User: How does a binder grip a surface where aromatic rings lie among charged and polar side chains? The target is ORF111 from the Stutzerimonas stutzeri subgroup, and the binder is a nanobody.

Target sequence: MNAAYKIFTDCSSKEAAVKVAKRYFSTIGSEPSTLTIAPYHKGGFLIAGAIPISAHNWPEIIFEALSIAQNVGRAWVITGNIDEELDAWTSDSAISGVSSIQLQVVRTCA

Starting nanobody: QVQLVESGGGLVQVGGSLRLSCVVSGSGFGMAEVGWYRQAPGKRREMVADIDGPVNADYAGSVKGRFTISRDNAKKTSYLQMNNVKPEDTGVYYCRLGLDGDYWGQGTQVTVSS

In silico complex, binder last:
Amino acid sequence: MNAAYKIFTDCSSKEAAVKVAKRYFSTIGSEPSTLTIAPYHKGGFLIAGAIPISAHNWPEIIFEALSIAQNVGRAWVITGNIDEELDAWTSDSAISGVSSIQLQVVRTCA
Amino acid sequence: QVQLVESGGGLVQVGGSLRLSCVVSGSGFGMAEVGWYRQAPGKRREMVADIDGPVNADYAGSVKGRFTISRDNAKKTSYLQMNNVKPEDTGVYYCRLGLDGDYWGQGTQVTVSS
């Protein structure tokens, strides 16, 4: 099971964005299963991809995803229909250079 | 697989308000960039508003302060709130979804009359 992520940054170079990504994943203690770092059309760099989720029961998947979220941000907003997906976002990141973060897990047994 | 259906267009008086809706079928709405574009007769399609994630909203200068884009991920729906409409807001409004490619709706007509 993977959680999709988007990390919006203020970085002006790819080198800076790579350092932000390393700090982010070091903070959550997990390596991304996929990772892209590219210029974002509204400015800065976007770090996007997937993070592995080890739980297989939906309540435990939600708990694991939110546990990751609390390490990298504050004041998370939970949206979506929790029976189908977990959508979480914040504009209050704990990681320098990050302007906002989005996480999503889609329940596969729709 | 992904389909976008706009609704809420119609006739509106100058200075009035109108709310457009875009319902998305298929997966991936929550992580998508969502946008609204418009096309007036004889003009190119132009960006009106878009939002990527919860806080990265951007607006065309001509609508800033009057229009608001929003989304409801639970309903897989994007909204464009149009306030204080002007004659130049007349056109066909298209919903856009940016995922691994661009997806577009069929458009909904907005006509501003005096």

Expert: It must cover the greasy parts without burying charges unpaired. All structures and binding outcomes here are computed, not measured. Numbering runs sequentially along each chain, not by an antibody scheme.

Initially, the binder's CDR1 loop rests Met31 on the target's strands, while CDR2 sets Pro54 and Val55 against target Trp89. Binder Glu33 and Asp50 form salt bridges with target Lys42, and Asp52 with target Lys6. Each candidate changes the parent, the best nanobody so far.

User: Is a candidate with Ala32 to Gln, Glu33 to Leu and Pro54 to Leu predicted to bind more or less avidly?

Expert: Less avidly, so the parent stays. Leu54 reaches more target surface, including Phe8, and Gln32 finds no steady partner. Leu33 touches target His41 but gives up the hydrogen bond there and the Lys42 salt bridge. Two polar links to target Lys6 also disappear, so the added packing may not repay the losses.

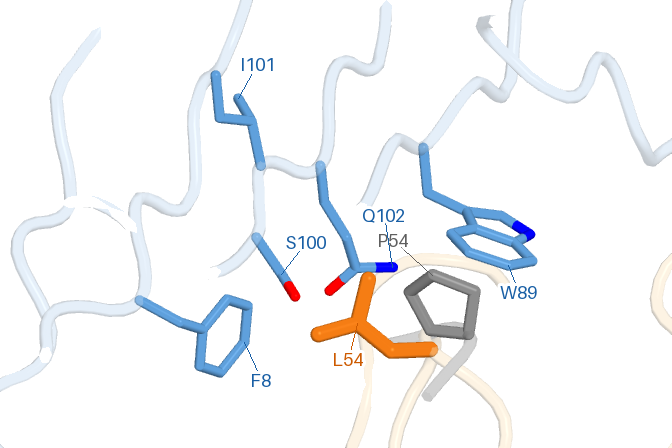
Pro54 to Leu near target Phe8, Trp89 and Gln102, with the old side chain gray, the new one orange and target residues blue. These views use one predicted model apiece and draw its polar contacts as dashes; the discussion ignores those that don't recur across predictions.

User: Would Met31 to Phe with Leu99 to Tyr bind less well in the model?

Expert: Yes, less well. Phe31 keeps methionine's contacts with target Ala4, Tyr5, Lys6, Gln102 and Gln104 and adds Leu103. Tyr99, in CDR3, only grazes target Gln104. These contacts don't explain the decline.

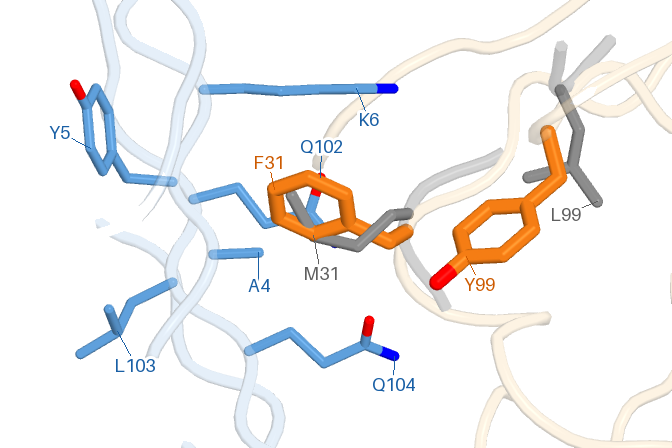
Met31 to Phe and Leu99 to Tyr, with target Lys6, Leu103 and Gln104.

User: What is the verdict on Ile51 to Asp, Asp52 to Phe and Pro54 to Trp?

Expert: Very unfavourable; predicted binding drops sharply, and no reliable pose emerges. Phe52 cannot reproduce aspartate's bonds to target Lys6 and Tyr40. The bulk at 54 and new charge at 51 could also disturb CDR2.

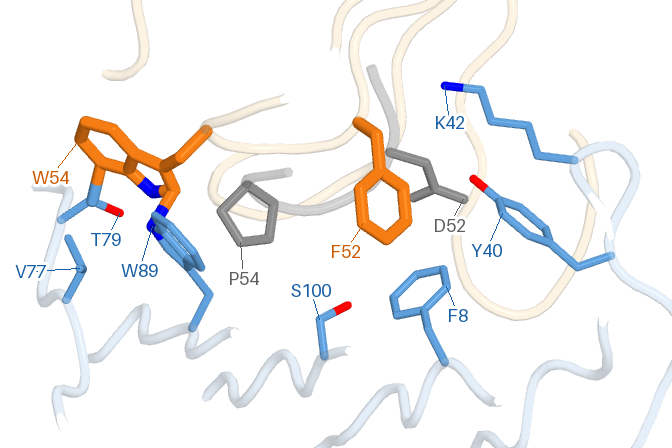
Asp52 to Phe and Pro54 to Trp, with target Phe8, Tyr40 and Trp89.

User: Do Gly30 to Leu, Asp50 to Asn and Asn56 to Met cost any predicted binding?

Expert: Yes, a great deal, and the docking becomes uncertain. Asn50 lacks the charge that paired with target Lys42. Gly30 and Asn56 bonded to target Gln102 and Lys42 through backbone, which new side chains might displace.

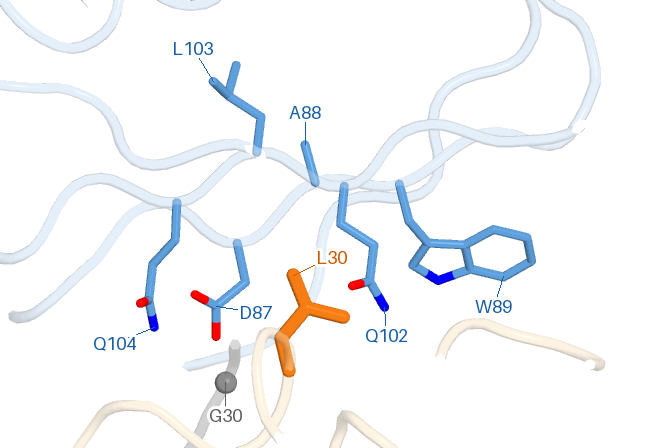
Gly30 to Leu, with target Trp89, Gln102 and Gln104.

User: Does Met31 to Phe with Val55 to Asp weaken or strengthen the modelled association?

Expert: It strengthens it, making this the new parent. Phe31 again adds target Leu103. Asp55 gives up valine's contact with target Trp89, while Pro54 gains target Phe8 and Ser100, and Asp52 trades its Lys6 salt bridge for contact with Lys42. Since Phe31 also appeared in a losing candidate, Asp55 or the combination may matter, perhaps by resettling CDR2.

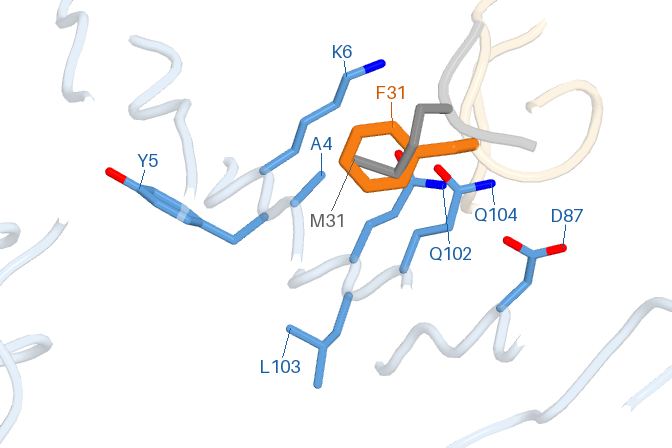
Met31 to Phe, with target Ala4, Lys6 and Leu103.

User: With Gly30 to Met, Phe31 to Asp and Gly53 to Thr, is a firmer hold expected?

Expert: No, a far weaker one, with no dependable pose. Asp31 puts a charge where a ring lay across the target's strands, and losing two glycines may restrict the loops.

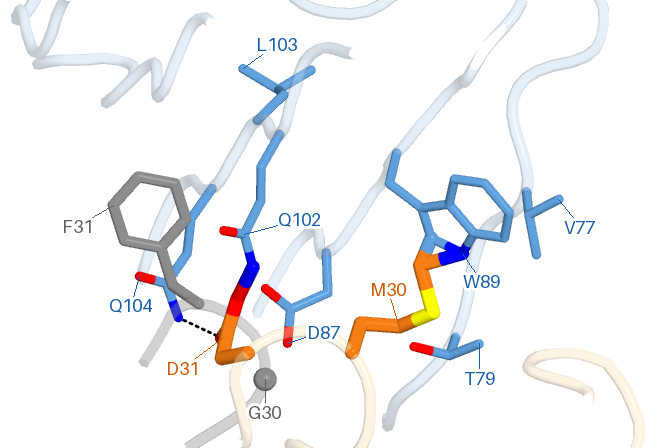
Phe31 to Asp and Gly30 to Met, with target Asp87, Trp89 and Gln102.

User: Do Glu33 to Ser and Pro54 to Phe make predicted binding more or less avid?

Expert: Much less avid, and the model cannot place the binder confidently. Serine may be too short to reach target His41, while Phe54 may crowd proline's spot against target Phe8 and Trp89.

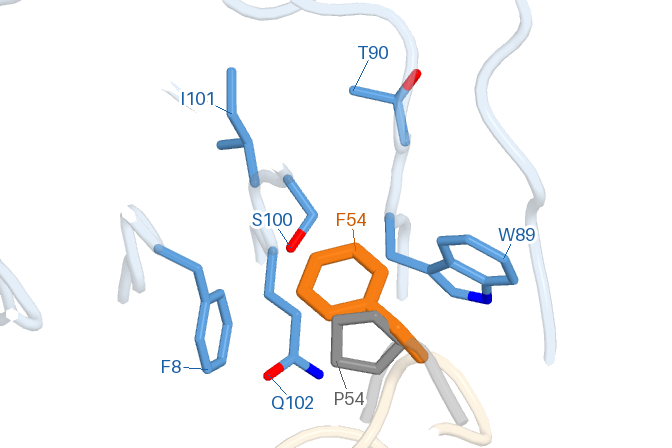
Pro54 to Phe, laid onto the parent's pose, near target Phe8 and Trp89.

User: Would Phe31 to Ile, Asp50 to Asn and Asp58 to Glu be expected to bind less well?

Expert: Yes, far less well, without a trustworthy pose. Ile31 replaces a flat ring with a branched chain, and position 58 only brushed target Lys42. Asp50 bonded to target His41 and Lys42; a second failure involving Asn50 suggests, without proving, that the charge matters.

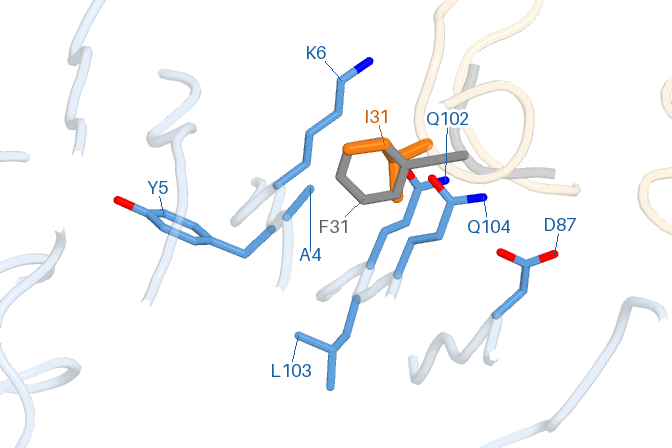
Phe31 to Ile, with target Lys6, Gln102 and Gln104.

User: How do you judge Gly30 to Gln with Glu33 to Trp?

Expert: Very unfavourably; computed binding plunges and the pose is unresolved. The parent hydrogen-bonds to target Gln102 and His41 from these positions, and either larger residue might upset that fit.

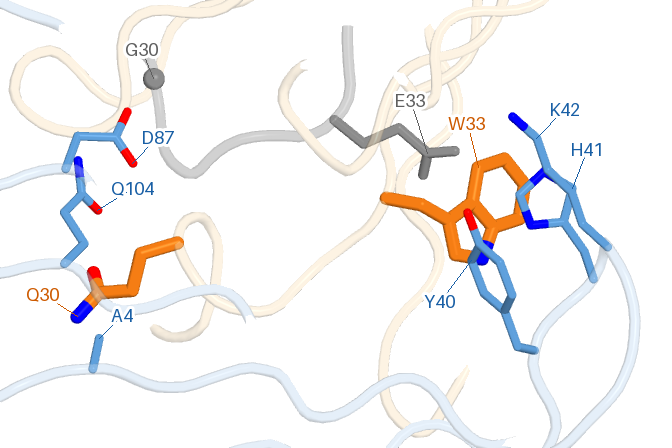
Glu33 to Trp and Gly30 to Gln, with target His41, Lys42 and Asp87.

User: Is there a price for Phe31 to Thr, Pro54 to Ala and Ala57 to Asp?

Expert: Yes, a large predicted loss, with no settled pose. Two packing residues shrink together, probably uncovering the target's strands. Ala57 had only a marginal contact with target Lys42.

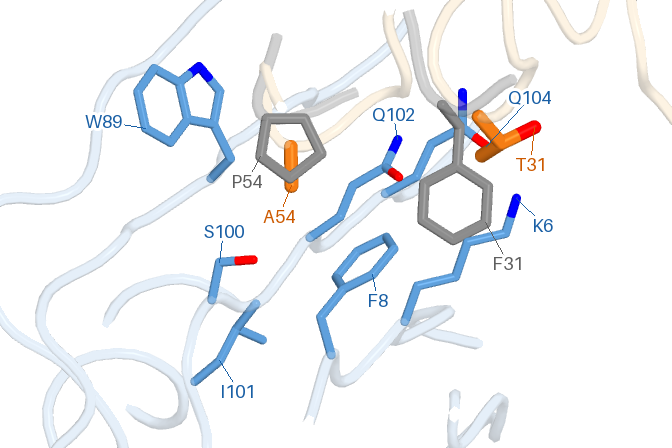
Phe31 to Thr and Pro54 to Ala, with target Lys6, Phe8 and Trp89.

User: Do Ser27 to Ala and Phe31 to Leu weaken or strengthen the predicted association?

Expert: They weaken it greatly. Leu31 touches the same target residues as the ring, but Ala27 loses target Val106, Gly30 loses its bond to Gln102, and Pro54 leaves Phe8. Asp52 regains its salt bridge with target Lys6, apparently too little compensation.

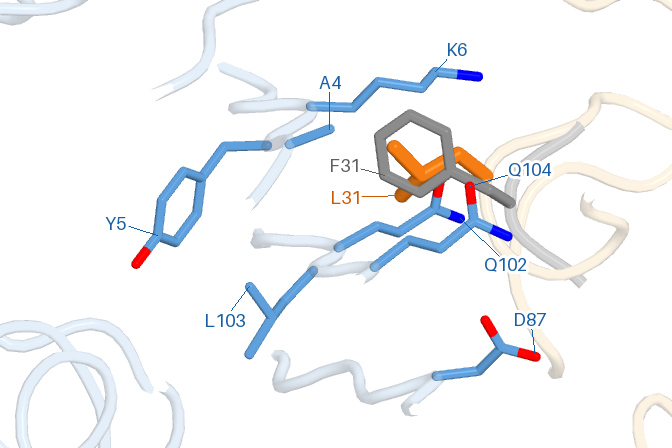
Phe31 to Leu, with target Tyr5, Lys6 and Leu103.

User: Would Ser27 to His, Phe31 to Tyr and Gly53 to Tyr hold more firmly in the model?

Expert: No, far less firmly. His27 keeps target Val106, and Tyr53 now packs against target Trp89 and Gln102. However, Pro54 loses Phe8 and Gln102, and Tyr31 loses Tyr5, Gln102 and Leu103. The added ring at 53 may be displacing its neighbours.

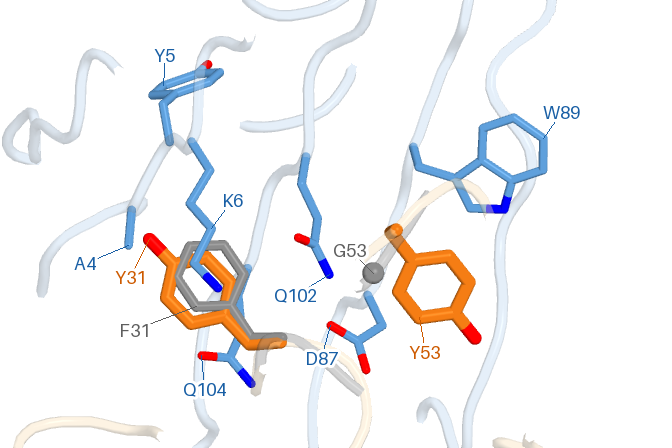
Phe31 to Tyr and Gly53 to Tyr, with target Lys6, Trp89 and Gln102.

User: Are Ala57 to Thr, Leu99 to Tyr and Gly101 to Arg predicted to give more or less avid binding?

Expert: More avid, and all three carry forward. Tyr99 packs against and hydrogen-bonds to target Gln104, where leucine had no steady contact. Thr57 still only skims target Lys42, and Arg101 has no lasting partner. Tyr99 is a plausible contributor, but it isn't isolated, and its earlier candidate lost.

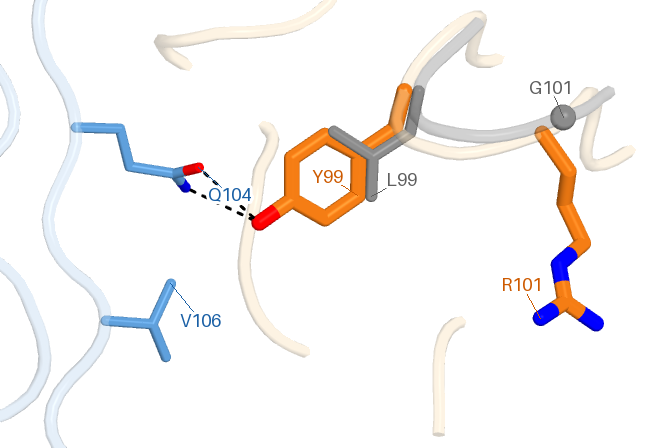
Leu99 to Tyr and Gly101 to Arg, with target Gln104 and Val106.

User: Would Ser27 to Gly, Gly30 to Ser and Glu33 to Asp bind less well, as modelled?

Expert: Yes, much less well, with no convincing pose. Asp33 keeps the charge but may fall short of target Tyr40, His41 and Lys42, which glutamate reached. Gly30 is also replaced again, so reach may not be the cause.

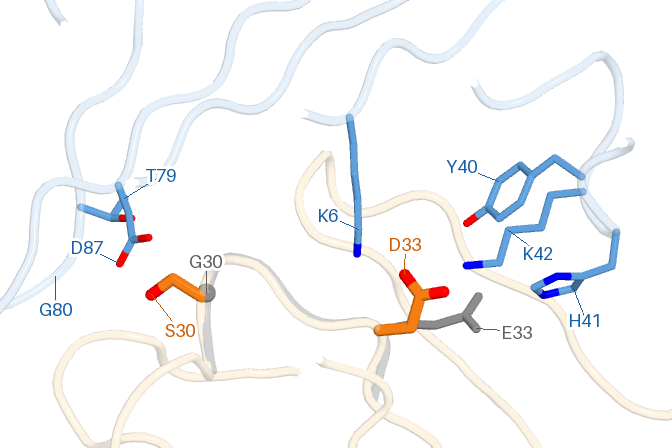
Glu33 to Asp and Gly30 to Ser, with target Tyr40, His41 and Lys42.

User: What is your verdict on Ser27 to Tyr with Phe31 to Asp?

Expert: Strongly unfavourable; predicted binding collapses and the placement is unclear. Ser27 made only glancing contacts, whereas Phe31 covered a broad patch, so swapping that ring for a carboxylate is the likelier cause.

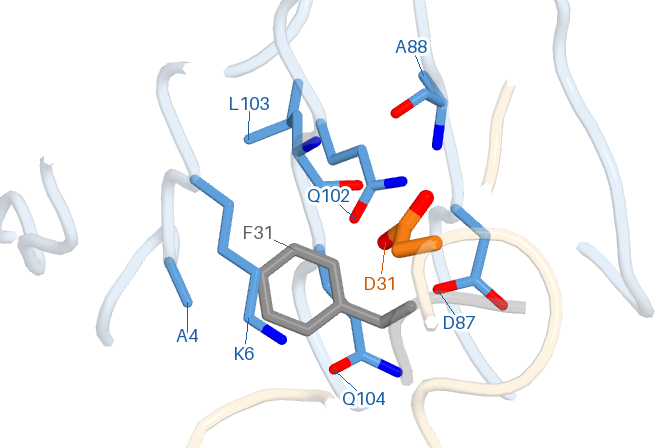
Phe31 to Asp, with target Lys6, Asp87 and Gln102.

User: Do Ser27 to Ile, Glu33 to Tyr and Asn56 to Trp cost anything?

Expert: No, they gain predicted binding, and this becomes the parent. Trp56 packs against target Phe8, Tyr40, Lys42 and Trp89 and makes a backbone hydrogen bond to Lys42, which asparagine only grazed. Its broad ring plausibly suits this aromatic cluster. Tyr33 trades glutamate's polar bonds for packing on target His41, and Ile27 has no steady contact. The pose shifts: Phe31 leaves target Ala4 and Tyr5 for Val77, Ile78 and Thr79, and Gly30 releases Gln102.

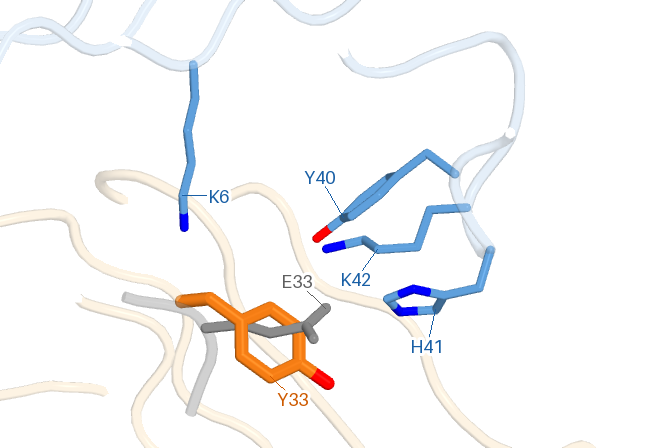
Glu33 to Tyr, with target Tyr40, His41 and Lys42.

User: Do Phe31 to Tyr, Ala32 to Asn and Asp52 to Tyr weaken or strengthen the computed association?

Expert: They weaken it severely, leaving no credible pose. Tyr52 removes the charge that now pairs with target Lys42, and Tyr31 adds a hydroxyl to a well-packed ring. Ala32 contributed little direct contact.

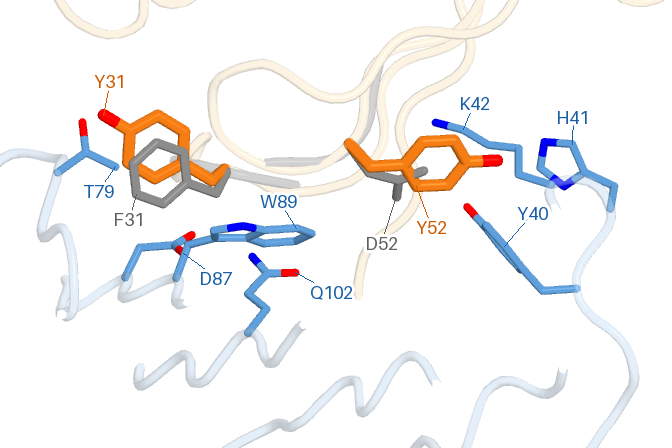
Phe31 to Tyr and Asp52 to Tyr, laid onto the parent's pose, with target Tyr40, Lys42 and Trp89.

User: With Tyr33 to Glu and Trp56 to Asn, is the predicted hold firmer?

Expert: No, less firm. Glu33 recovers its polar bonds, but Asn56 leaves the target's aromatic cluster, and Phe31 returns to its earlier patch. Since Ile27 remains, this supports Tyr33 and Trp56 as the source of the shifted pose and its advantage, without separating the two.

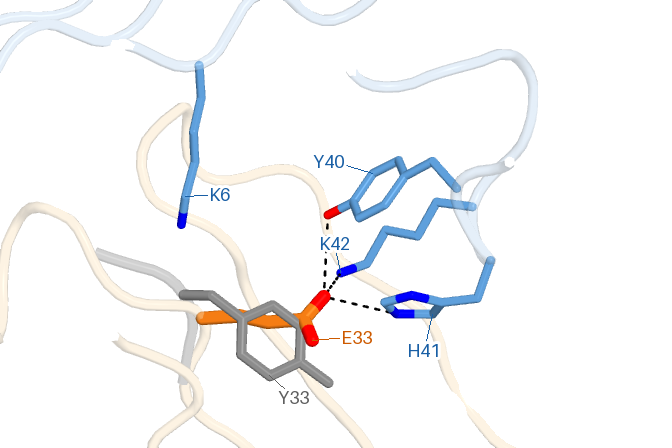
Tyr33 to Glu, with target Tyr40, His41 and Lys42.

User: Do Asp52 to Asn and Tyr99 to Phe give more or less avid predicted binding?

Expert: Far less avid, with no pose to rely on. Both preserve shape but alter polar chemistry: Asn52 cannot form the salt bridge with target Lys42, and Phe99 lacks the hydroxyl that presumably bonds to target Glu85. Either loss could be responsible.

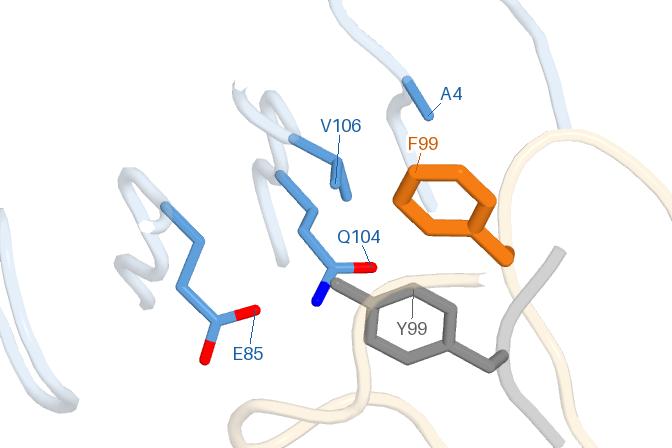
Tyr99 to Phe, with target Glu85, Gln104 and Val106.

User: Which design comes out best, and what does this target want?

Expert: The best is the parent that introduced Ile27, Tyr33 and Trp56, and it also carries Phe31, Asp55, Thr57, Tyr99 and Arg101. Its modelled interface is confident, and it is predicted to bind far better than the start.

Final nanobody: QVQLVESGGGLVQVGGSLRLSCVVSGIGFGFAYVGWYRQAPGKRREMVADIDGPDWTDYAGSVKGRFTISRDNAKKTSYLQMNNVKPEDTGVYYCRLGYDRDYWGQGTQVTVSS

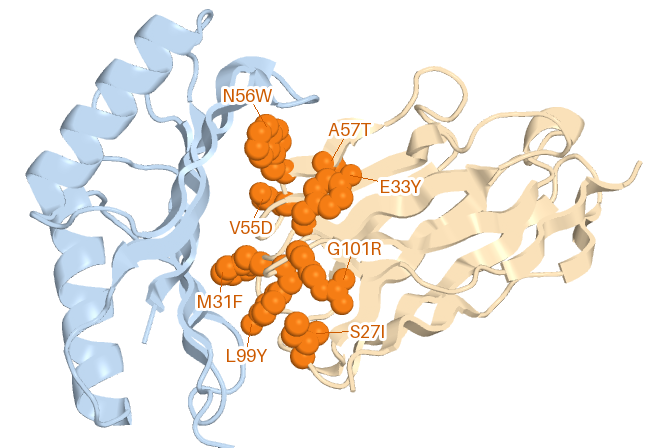
The final complex, with the target pale blue, the binder pale orange and side chains that differ from the start as orange spheres.

The predictions favor aromatic packing around a charged anchor. On the binder, that means Phe31 across the target's strands near Val77 and Trp89, Trp56 against target Phe8, Tyr40 and Trp89, and Tyr33 on target His41. Acidic Asp50 and Asp52 pair with target Lys42, compact Pro54 rests on target Trp89, and Tyr99 combines packing on target Gln104 and Val106 with a hydrogen bond to Glu85.

They disfavor removing the charge at 50 or 52, replacing Gly30, Gly53 or Pro54, and putting small or charged residues at 31, though these changes always came with others. Extra contacts alone do not ensure a predicted gain, and a salt bridge like Glu33's can be given up when packing elsewhere appears to repay it.